Side-chain requirements of a minibinder for the sensory histidine kinase YfhA

The target was the bacterial sensory histidine kinase YfhA, with the sequence: MRGALFTGAVSNREGLFQAAEGGTLFLDEIGDMPVALQVKLLRVLQERKVRPLGSNRDIEINVRIISATHRDLPKAMARGEFREDLFYRLNVVNLKIPPLSERTEDIPLLANHLLRQSADRHKPFVRAFSSDAMKRLMAAKWPGNVRQLVNVIEQCVALTSSPVIGDALVEQALEGENTALPTFVEARNQFELNYLRKLLQITKGNVTHAARMAGRNRTEFYKLLSRHELDANDFKE

The starting minibinder had the sequence: MDLSFLEGAEGVLIEIEADSDDPHDRRRMGAMLREVLERFKGPVLVRIRPEVPPLMAREVRRVAREVAAEQ

Computed backbone of the complex, before any changes:
Amino acid sequence: MRGALFTGAVSNREGLFQAAEGGTLFLDEIGDMPVALQVKLLRVLQERKVRPLGSNRDIEINVRIISATHRDLPKAMARGEFREDLFYRLNVVNLKIPPLSERTEDIPLLANHLLRQSADRHKPFVRAFSSDAMKRLMAAKWPGNVRQLVNVIEQCVALTSSPVIGDALVEQALEGENTALPTFVEARNQFELNYLRKLLQITKGNVTHAARMAGRNRTEFYKLLSRHELDANDFKE
Amino acid sequence: MDLSFLEGAEGVLIEIEADSDDPHDRRRMGAMLREVLERFKGPVLVRIRPEVPPLMAREVRRVAREVAAEQ
């Protein structure tokens, strides 16, 4: 048997190692393995030997072990649920998907794939990003990584009336995608700015009417406008 | 990927970090994982961090299972 597959709910028969002789044993969710079996695993790794059930004699085996776990290994070790001597024999390799900003060469492939997915469901006439739009996507910092890229592209699709998405719409969507959680004050200020701008648009710059709609007196409303550097005259027809 | 530091290692712990379930990223992770599993022939423990999304975690397990079956 060249490749053997067993899950972490595996019976505790020692025959598993013998059945996988000369091949590779996959142990899914090793964190569910009793500590006593971890001792036997360590012995197999160190000595290449196993003691069959009902025998007082070790036999030599040749089995590669590949295992997987979701467990927080430092916590499991602190609780006595995973052996420290097993852990410290392992050399660590970190496999991570790098931040999008470190793999900008991937952005055209990802963005075009995501565009196709969003457009096919919502606006089939949308076909592409312009060259300048793609350059802007590649130049962005992407603190929210692929999740932010998805959101930006979905915004572009939602807002576009053109088969080709231009750089201005991308820039607008990037400005609206602050993936860092704002402070309380920043969130309040963003809401206030958007709210005041909307009131001035509805009332066409009539401050008395806008203040009434906001439930504020005129003096308080002017202070809010001043704080956000809004000029009611910019909204008058 | 340079894996020369694994020469002579008794075993390897592969830490999986990702916050993406995109199919492109899943294929990339699968390829990186396969490269390590094929280059290093000793024992391997793959630790999937809790923040790894479910389709990525499934891909990692699928690749590990597939490599074990091939060997």
């Amino acid at each position: 048997m060249r490749g053997a597959l067993f899950t972490g709910a595996v019976s505790n028969r020692e025959g598993l190692f013998q059945a996988a002789e000369g091949g590779t044993l996959f142990l899914d969710e090793i964190g569910d393995m009793p500590v006593a079996l971890q001792v036997k695993l360590l012995r197999v790794l160190q000595e290449r030997k196993v003691r069959p059930l009902g025998s007082n004699r070790d036999i030599e085996i040749n089995v590669r072990i590949i295992s997987a776990t979701h467990r927080d290994l430092p916590k499991a070790m602190a609780r006595g649920e995973f052996r420290e001597d097993l852990f410290y024999r392992l050399n660590v390799v970190n496999l991570k998907i790098p931040p999008l900003s470190e793999r900008t060469e991937d952005i055209p492939l990802l963005a075009n794939h995501l565009l196709r997915q969003s457009a096919d469901r919502h606006k089939p006439f949308v076909r592409a990003f312009s060259s300048d739009a793609m350059k802007r996507l590649m130049a962005a910092k992407w603190p929210g990584n692929v999740r932010q890229l998805v959101n930006v592209i979905e915004q572009c699709v939602a807002l576009t009336s053109s088969p080709v998405i231009g750089d201005a719409l991308v820039e607008q969507a990037l400005e609206g995608e602050n993936t860092a959680l704002p402070t309380f004050v920043e969130a309040r200020n963003q809401f206030e700015l958007n709210y005041l701008r909307k009131l001035l648009q509805i009332t066409k710059g009539n401050v008395t009417h806008a203040a009434r709609m906001a439930g504020r007196n005129r003096t308080e409303f002017y202070k809010l406008l001043s704080r956000h550097e809004l000029d009611a005259n910019d909204f008058k027809e | 990927m340079d894996l020369s530091f694994l020469e002579g290692a008794e075993g390897v712990l592969i830490e999986i970090e990702a916050d993406s379930d995109d199919p492109h990223d899943r294929r990339r992770m699968g390829a990186m994982l396969r490269e390590v599993l094929e280059r290093f022939k000793g024992p391997v423990l793959v630790r999937i961090r809790p923040e790894v999304p479910p389709l990525m975690a499934r891909e990692v397990r699928r690749v590990a299972r597939e490599v074990a079956a091939e060997q």

All structures and outcomes described here were computed, and none was confirmed by experiment.

The first variant was F40D+V46L. The binder's F40 made a backbone hydrogen bond to target R64, while V46 paired with target S67 and T69 and lay against A68. Predicted binding was essentially unchanged, and the starting design remained the reference. Both new residues kept these contacts, which probably depended little on the side chains.

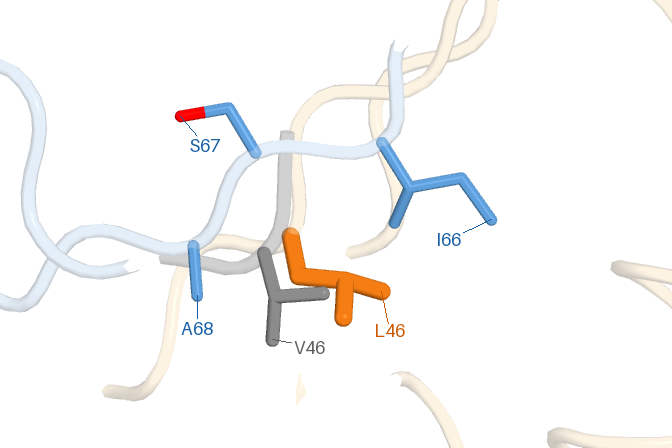
V46L beside target I66, S67 and A68, with the old side chain in gray, the new one in orange and target residues in blue. Each close-up shows one of several predicted models, with close polar atoms joined by dashes; a bond that most other predictions lack is treated as absent in the text.

In E10D+I16L, the binder's original residues formed a salt bridge with target R89 and a hydrophobic contact with L95, respectively. The pair was computed to be about neutral and was not retained. The shorter D10 still reached R89, whereas L16 only grazed L95, a loosening that was apparently tolerated.

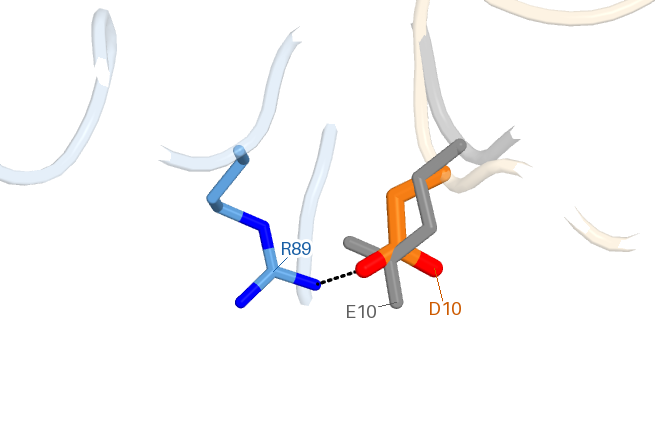
E10D with target R89.

P43->V replaced a binder loop proline that rested on target L45. By the model, this variant was about as likely to bind as the reference, which stood. Valine added a contact with target I65, but binder residues 41, 42 and 44 lost hydrogen bonds to R64 and S67, so gain and loss may have cancelled.

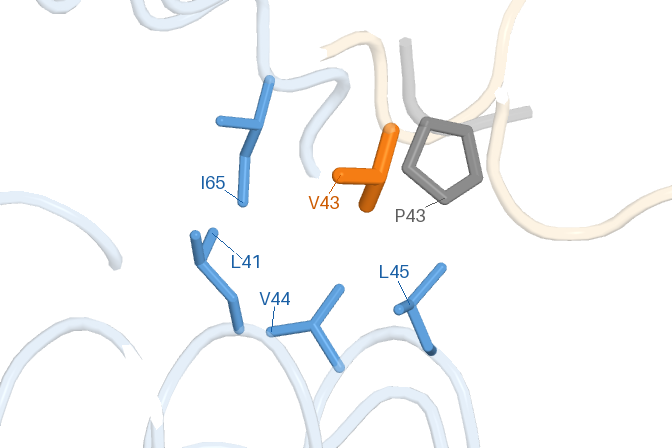
P43V among target L41, V44, L45 and I65.

D22->H altered a binder loop residue that only brushed target L110, H113 and V146. Predicted binding was improved, and this variant became the reference. The histidine settled against target L110, H113 and L114 and hydrogen-bonded to H113. A ring with polar nitrogens probably suited this leucine-rich helical surface better than a short, charged carboxylate. Farther away, binder P54 and R65 gained contacts with target F235 and E237.

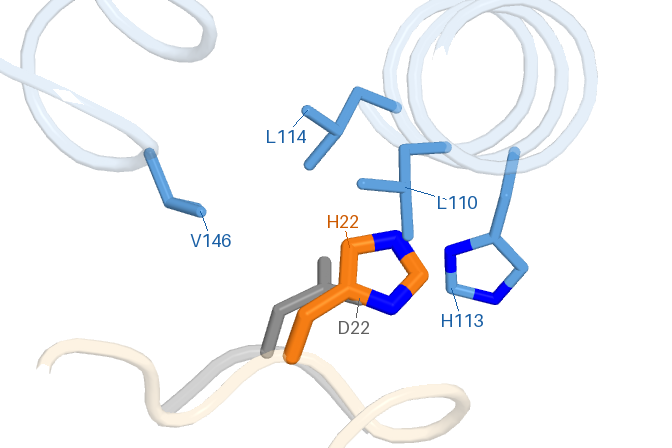
D22H with target L110, H113, L114 and V146.

L13K+E51D changed a binder strand leucine that touched target F87, L90 and V92, and a glutamate with no lasting target contact. The model showed no appreciable change in binding, so the reference was kept. K13 retained only L90 among those hydrophobic partners, and D51 remained unengaged. Backbone pairing with target N91 and V93 survived, and may have mattered more than the side chain at position 13.

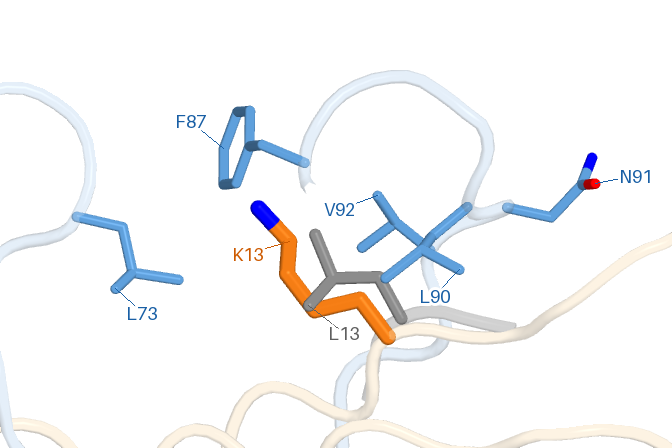
L13K near target L73, F87, L90, N91 and V92.

R28->Y exchanged an arginine in the binder's first helix that lay on target I97 and P98 and formed a salt bridge with D106, close to the like charge of R103. The variant was expected to be a weaker binder and was set aside. Tyrosine preserved the nonpolar contacts but could not form the salt bridge, which was likely worth more than any relief from repulsion by R103.

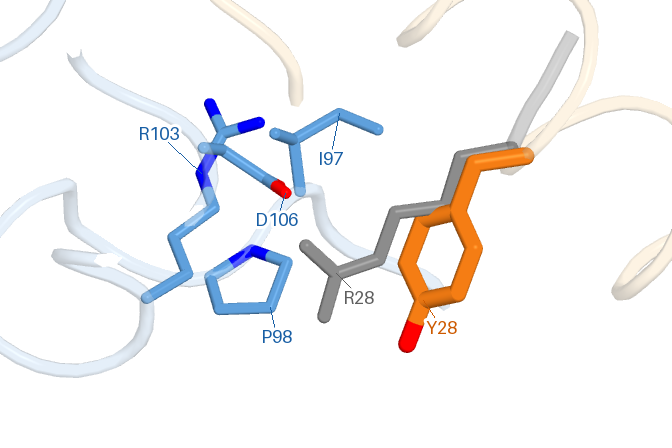
R28Y with target I97, P98, R103 and D106.

In S20L+R61W, the binder's loop serine had touched target V146, and its second-helix arginine had formed salt bridges with D28, E29 and E237. The combination was computed to be unfavorable and was dropped. L20 found no steady partner. W61 spread across target F26, L27, D28, I66, S67 and A68, but at the expense of the salt bridges. Either mutation could have caused the decline.

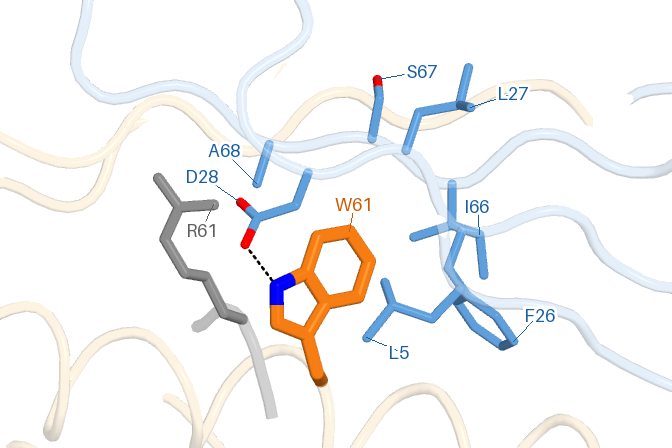
R61W among target L5, F26, L27, D28, I66, S67 and A68.

L13K+K41P again replaced the binder leucine contacting target F87, L90 and V92, along with a loop lysine whose backbone hydrogen-bonded to R64. This variant was more likely to bind, by the model, and became the reference, with H22 carried forward. K13 behaved as before, and P41 kept the bond to R64. Since L13K+E51D had been neutral, the proline was the likelier contributor, although it was never tested alone. It may have stiffened the loop or helped by removing a positive charge near R64, but the contacts offered no clear explanation.

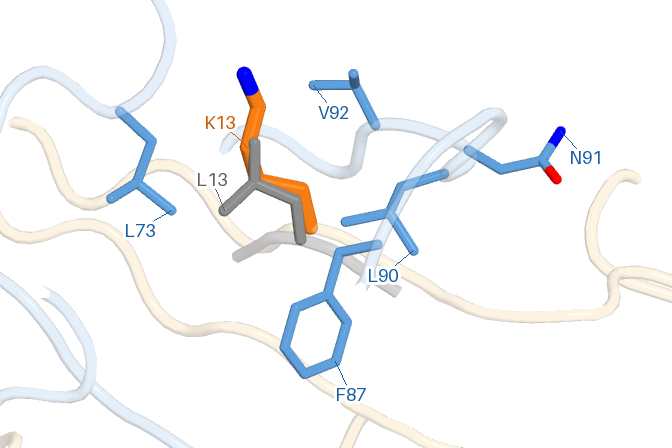
L13K with target L73, F87, L90, N91 and V92.

M32R+P50E involved a binder helix methionine lying against target L95 and a proline without a steady partner. Predicted binding was reduced, and neither mutation was adopted. R32 held the L95 contact and added a hydrogen bond to the backbone of target K96, while E50 made no lasting contact. These contacts did not account for the loss, though removing the proline might have loosened its loop.

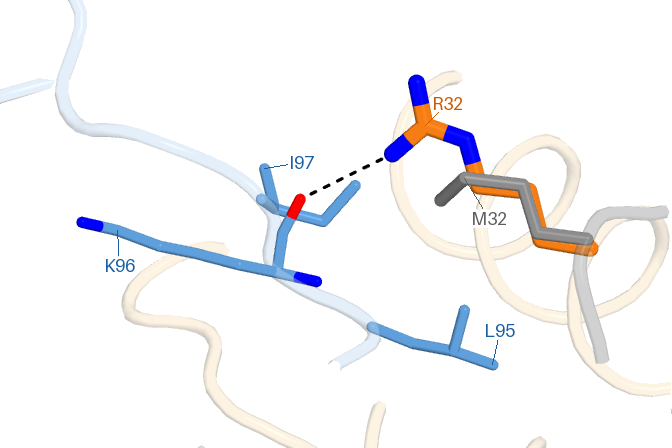
M32R beside target L95, K96 and I97.

H24->Q replaced a histidine in the binder's first helix that contacted target L109 and L110. A weaker binder was predicted, leaving the reference in place. Glutamine reached only L109, and binder H22 lost its hydrogen bond to H113. The flat ring had probably covered the leucines better than a flexible amide could, and may have steadied the neighboring loop.

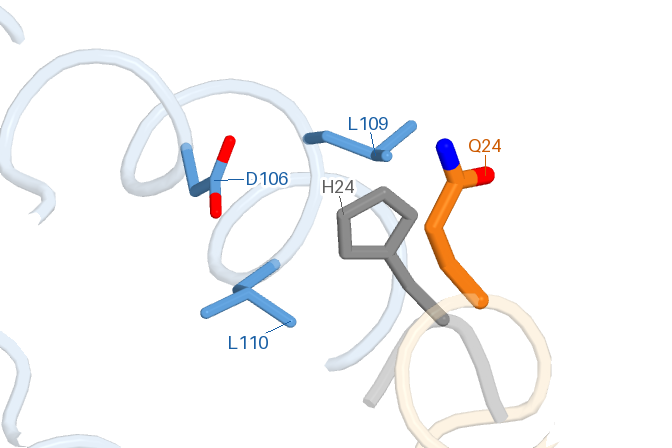
H24Q near target D106, L109 and L110.

M32R+E51D paired the same change to the methionine on target L95 with a shortening of the binder's unengaged E51. Predicted binding stayed about level, and the reference was retained. R32 again touched L95 and bonded to the K96 backbone. Arginine thus seemed tolerable here, perhaps because its aliphatic stem could stand in for methionine, which cast suspicion on P50->E in the earlier pair.

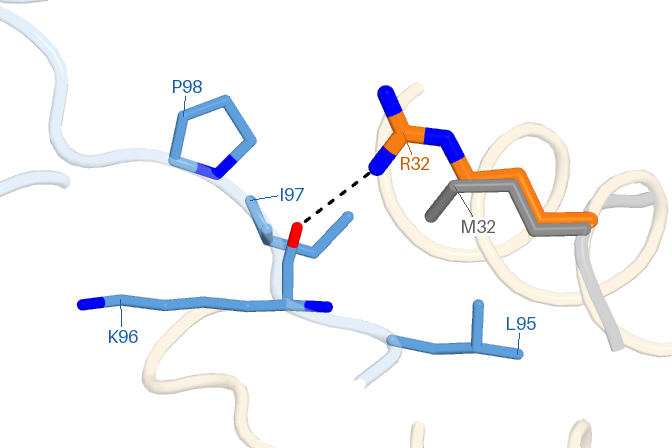
M32R with target L95, K96, I97 and P98.

R28->Y was then made in the newer reference, where the binder's arginine still contacted target I97 and P98 and paired with D106. It was again computed to be unfavorable and was not kept. Tyrosine retained I97 and P98, and binder H24 gained a hydrogen bond to D106, but the salt bridge and the bond from H22 to target H113 disappeared. The repeat supported a preference for positive charge at this position.

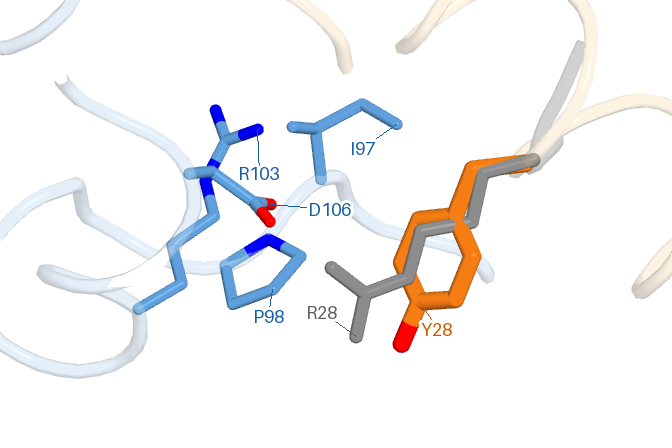
R28Y beside target I97, P98, R103 and D106.

R28Y+M32R changed both the binder's partner for target D106 and the methionine on L95, one helical turn away. The variant was less likely to bind, by the model, and was discarded. Y28 touched only P98, and R32 touched L95 without bonding to K96. The new arginine did not reach D106, suggesting that the charge needed to be at position 28 itself.

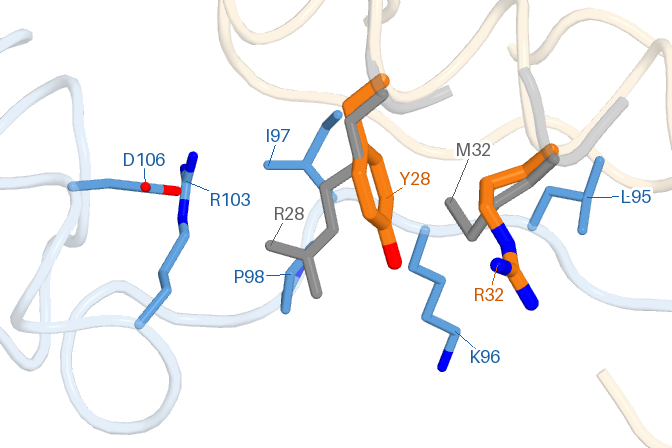
R28Y and M32R with target L95, K96, I97, P98, R103 and D106.

V46->Y enlarged a residue of the binder's second strand that lay against target A68 and paired with S67 and T69. Predicted binding was reduced, so valine stayed. Tyrosine preserved the pairing and reached target F26, but binder L37 lost contact with I66 and binder V44 lost a hydrogen bond to S67. Given that leucine had been tolerated in F40D+V46L, the aromatic ring was probably too bulky.

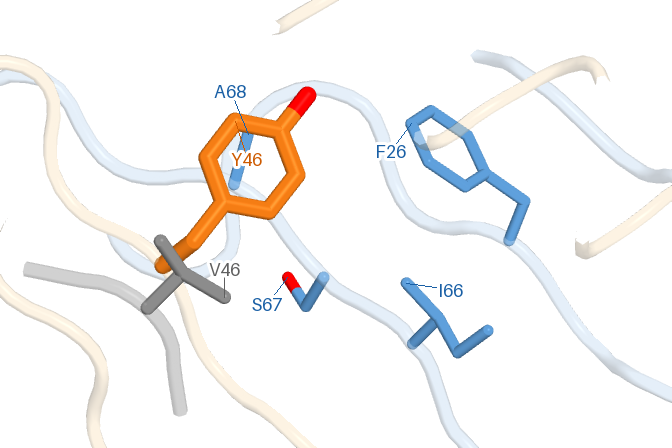
V46Y among target F26, I66, S67 and A68.

H22->R replaced the binder histidine that rested on target L110, H113 and L114 and hydrogen-bonded to H113. The result was expected to be a much weaker binder and was rejected. Arginine left that patch and only skimmed target V146 and V150, while binder E17 and A18 lost their hold on I97, and S20 on V146. Like the original aspartate, this charged residue appeared poorly suited to a site that accommodated a compact ring.

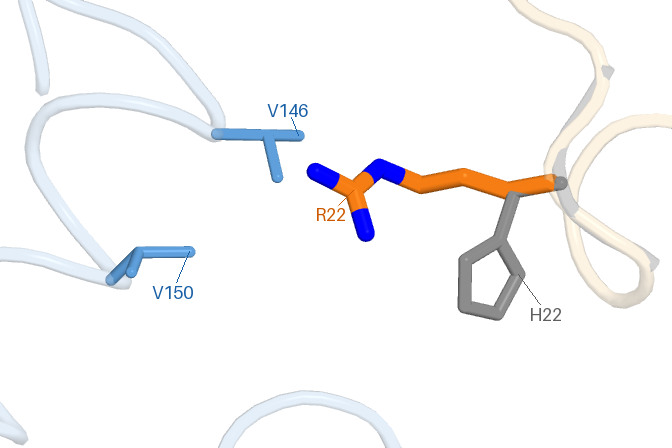
H22R near target V146 and V150, with the old binder superimposed on the new pose.

In S20A+A57V, the binder's serine had contacted target V146 and its alanine had lightly touched H70. Predicted binding fell sharply, and the reference stood. A20 only grazed target I97, and V57 had no steady partner. Binder H22 shifted toward V146, losing L110 and its hydrogen bond to H113. This pointed to a disturbed loop around position 20, although the two mutations were not separated.

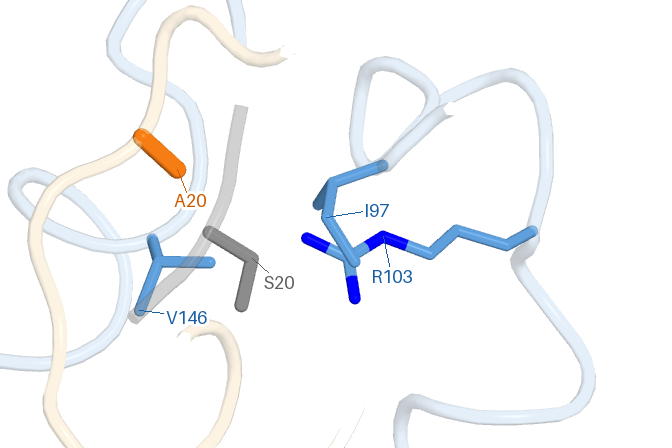
S20A with target I97, R103 and V146.

M32R+G42I altered the binder methionine on target L95 and a loop glycine whose backbone bonded to R64. The pair was computed to be strongly unfavorable and was not carried forward. R32 contacted L95 and K96, and I42 kept the bond to R64, but binder P41 lost its own. Because M32R+E51D had been neutral, G42->I was the likelier cause, possibly because a branched residue could not adopt the glycine's backbone conformation.

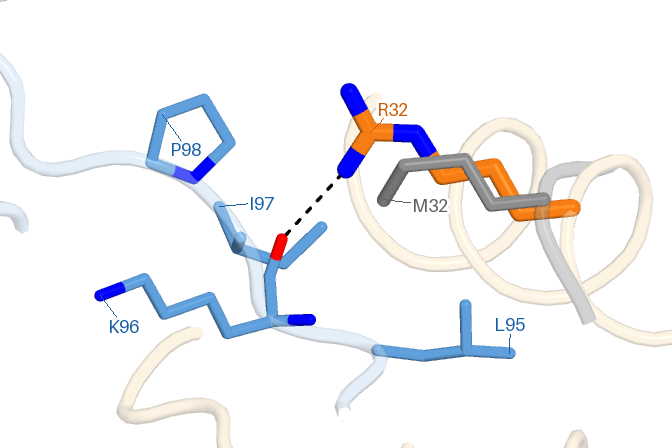
M32R beside target L95, K96, I97 and P98.

S20->V changed only the binder serine next to target V146. By the model, the variant was far less likely to bind, and serine was retained. Valine still touched V146, yet binder H22 again lost L110 and its bond to H113, and P23 lost contact with H113. As both smaller and larger nonpolar replacements had occurred in variants predicted to be weaker, the serine hydroxyl may have helped to shape the loop that positioned H22.

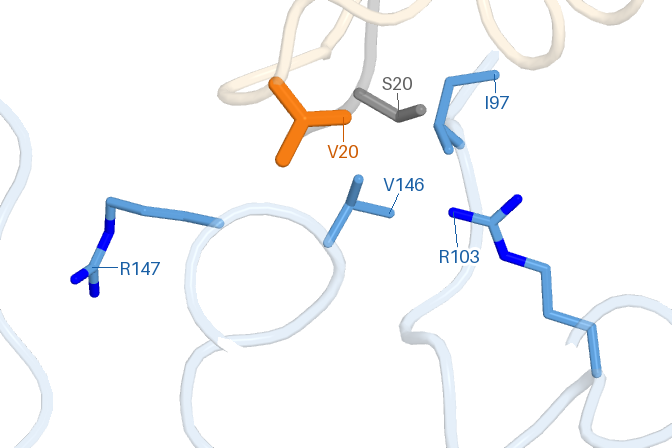
S20V with target I97, R103, V146 and R147.

The best design overall therefore carried L13K+D22H+K41P. It had a confidently modelled interface and was expected to be a much stronger binder than the starting design. Its sequence was: MDLSFLEGAEGVKIEIEADSDHPHDRRRMGAMLREVLERFPGPVLVRIRPEVPPLMAREVRRVAREVAAEQ

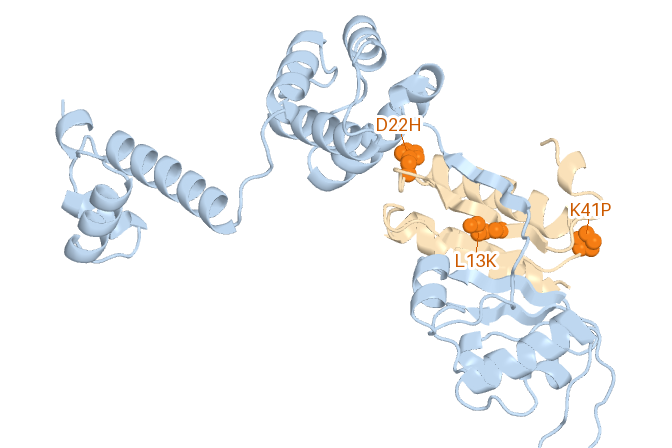
The final complex, with the target in pale blue, the binder in pale orange and side chains that differ from the start as orange spheres.

The predictions favored a binder built on two paired strands, with residues 11 to 17 running along target N91 to I97 and residues 44 to 48 along I65 to T69. Nonpolar side chains at binder positions 14, 16, 29, 32 and 33 covered target L95. Some conservative changes were tolerated, as were lysine at 13 and arginine at 32, but position 46 favored a modest aliphatic residue over tyrosine.

The clearest predicted preferences lay around the start of the binder's first helix: histidine at 22 against target L110, H113 and L114, histidine at 24 over L109 and L110, serine at 20 beside V146, and arginine at 28 opposite D106. Evidence from paired mutations more tentatively favored prolines at 41 and 50, glycine at 42, and an arginine at 61 facing target D28 and E29. The changes to avoid, by the model, were aspartate or arginine at 22, a nonpolar residue at 20, and large aromatic residues that added surface contact at the expense of existing salt bridges or hydrogen bonds.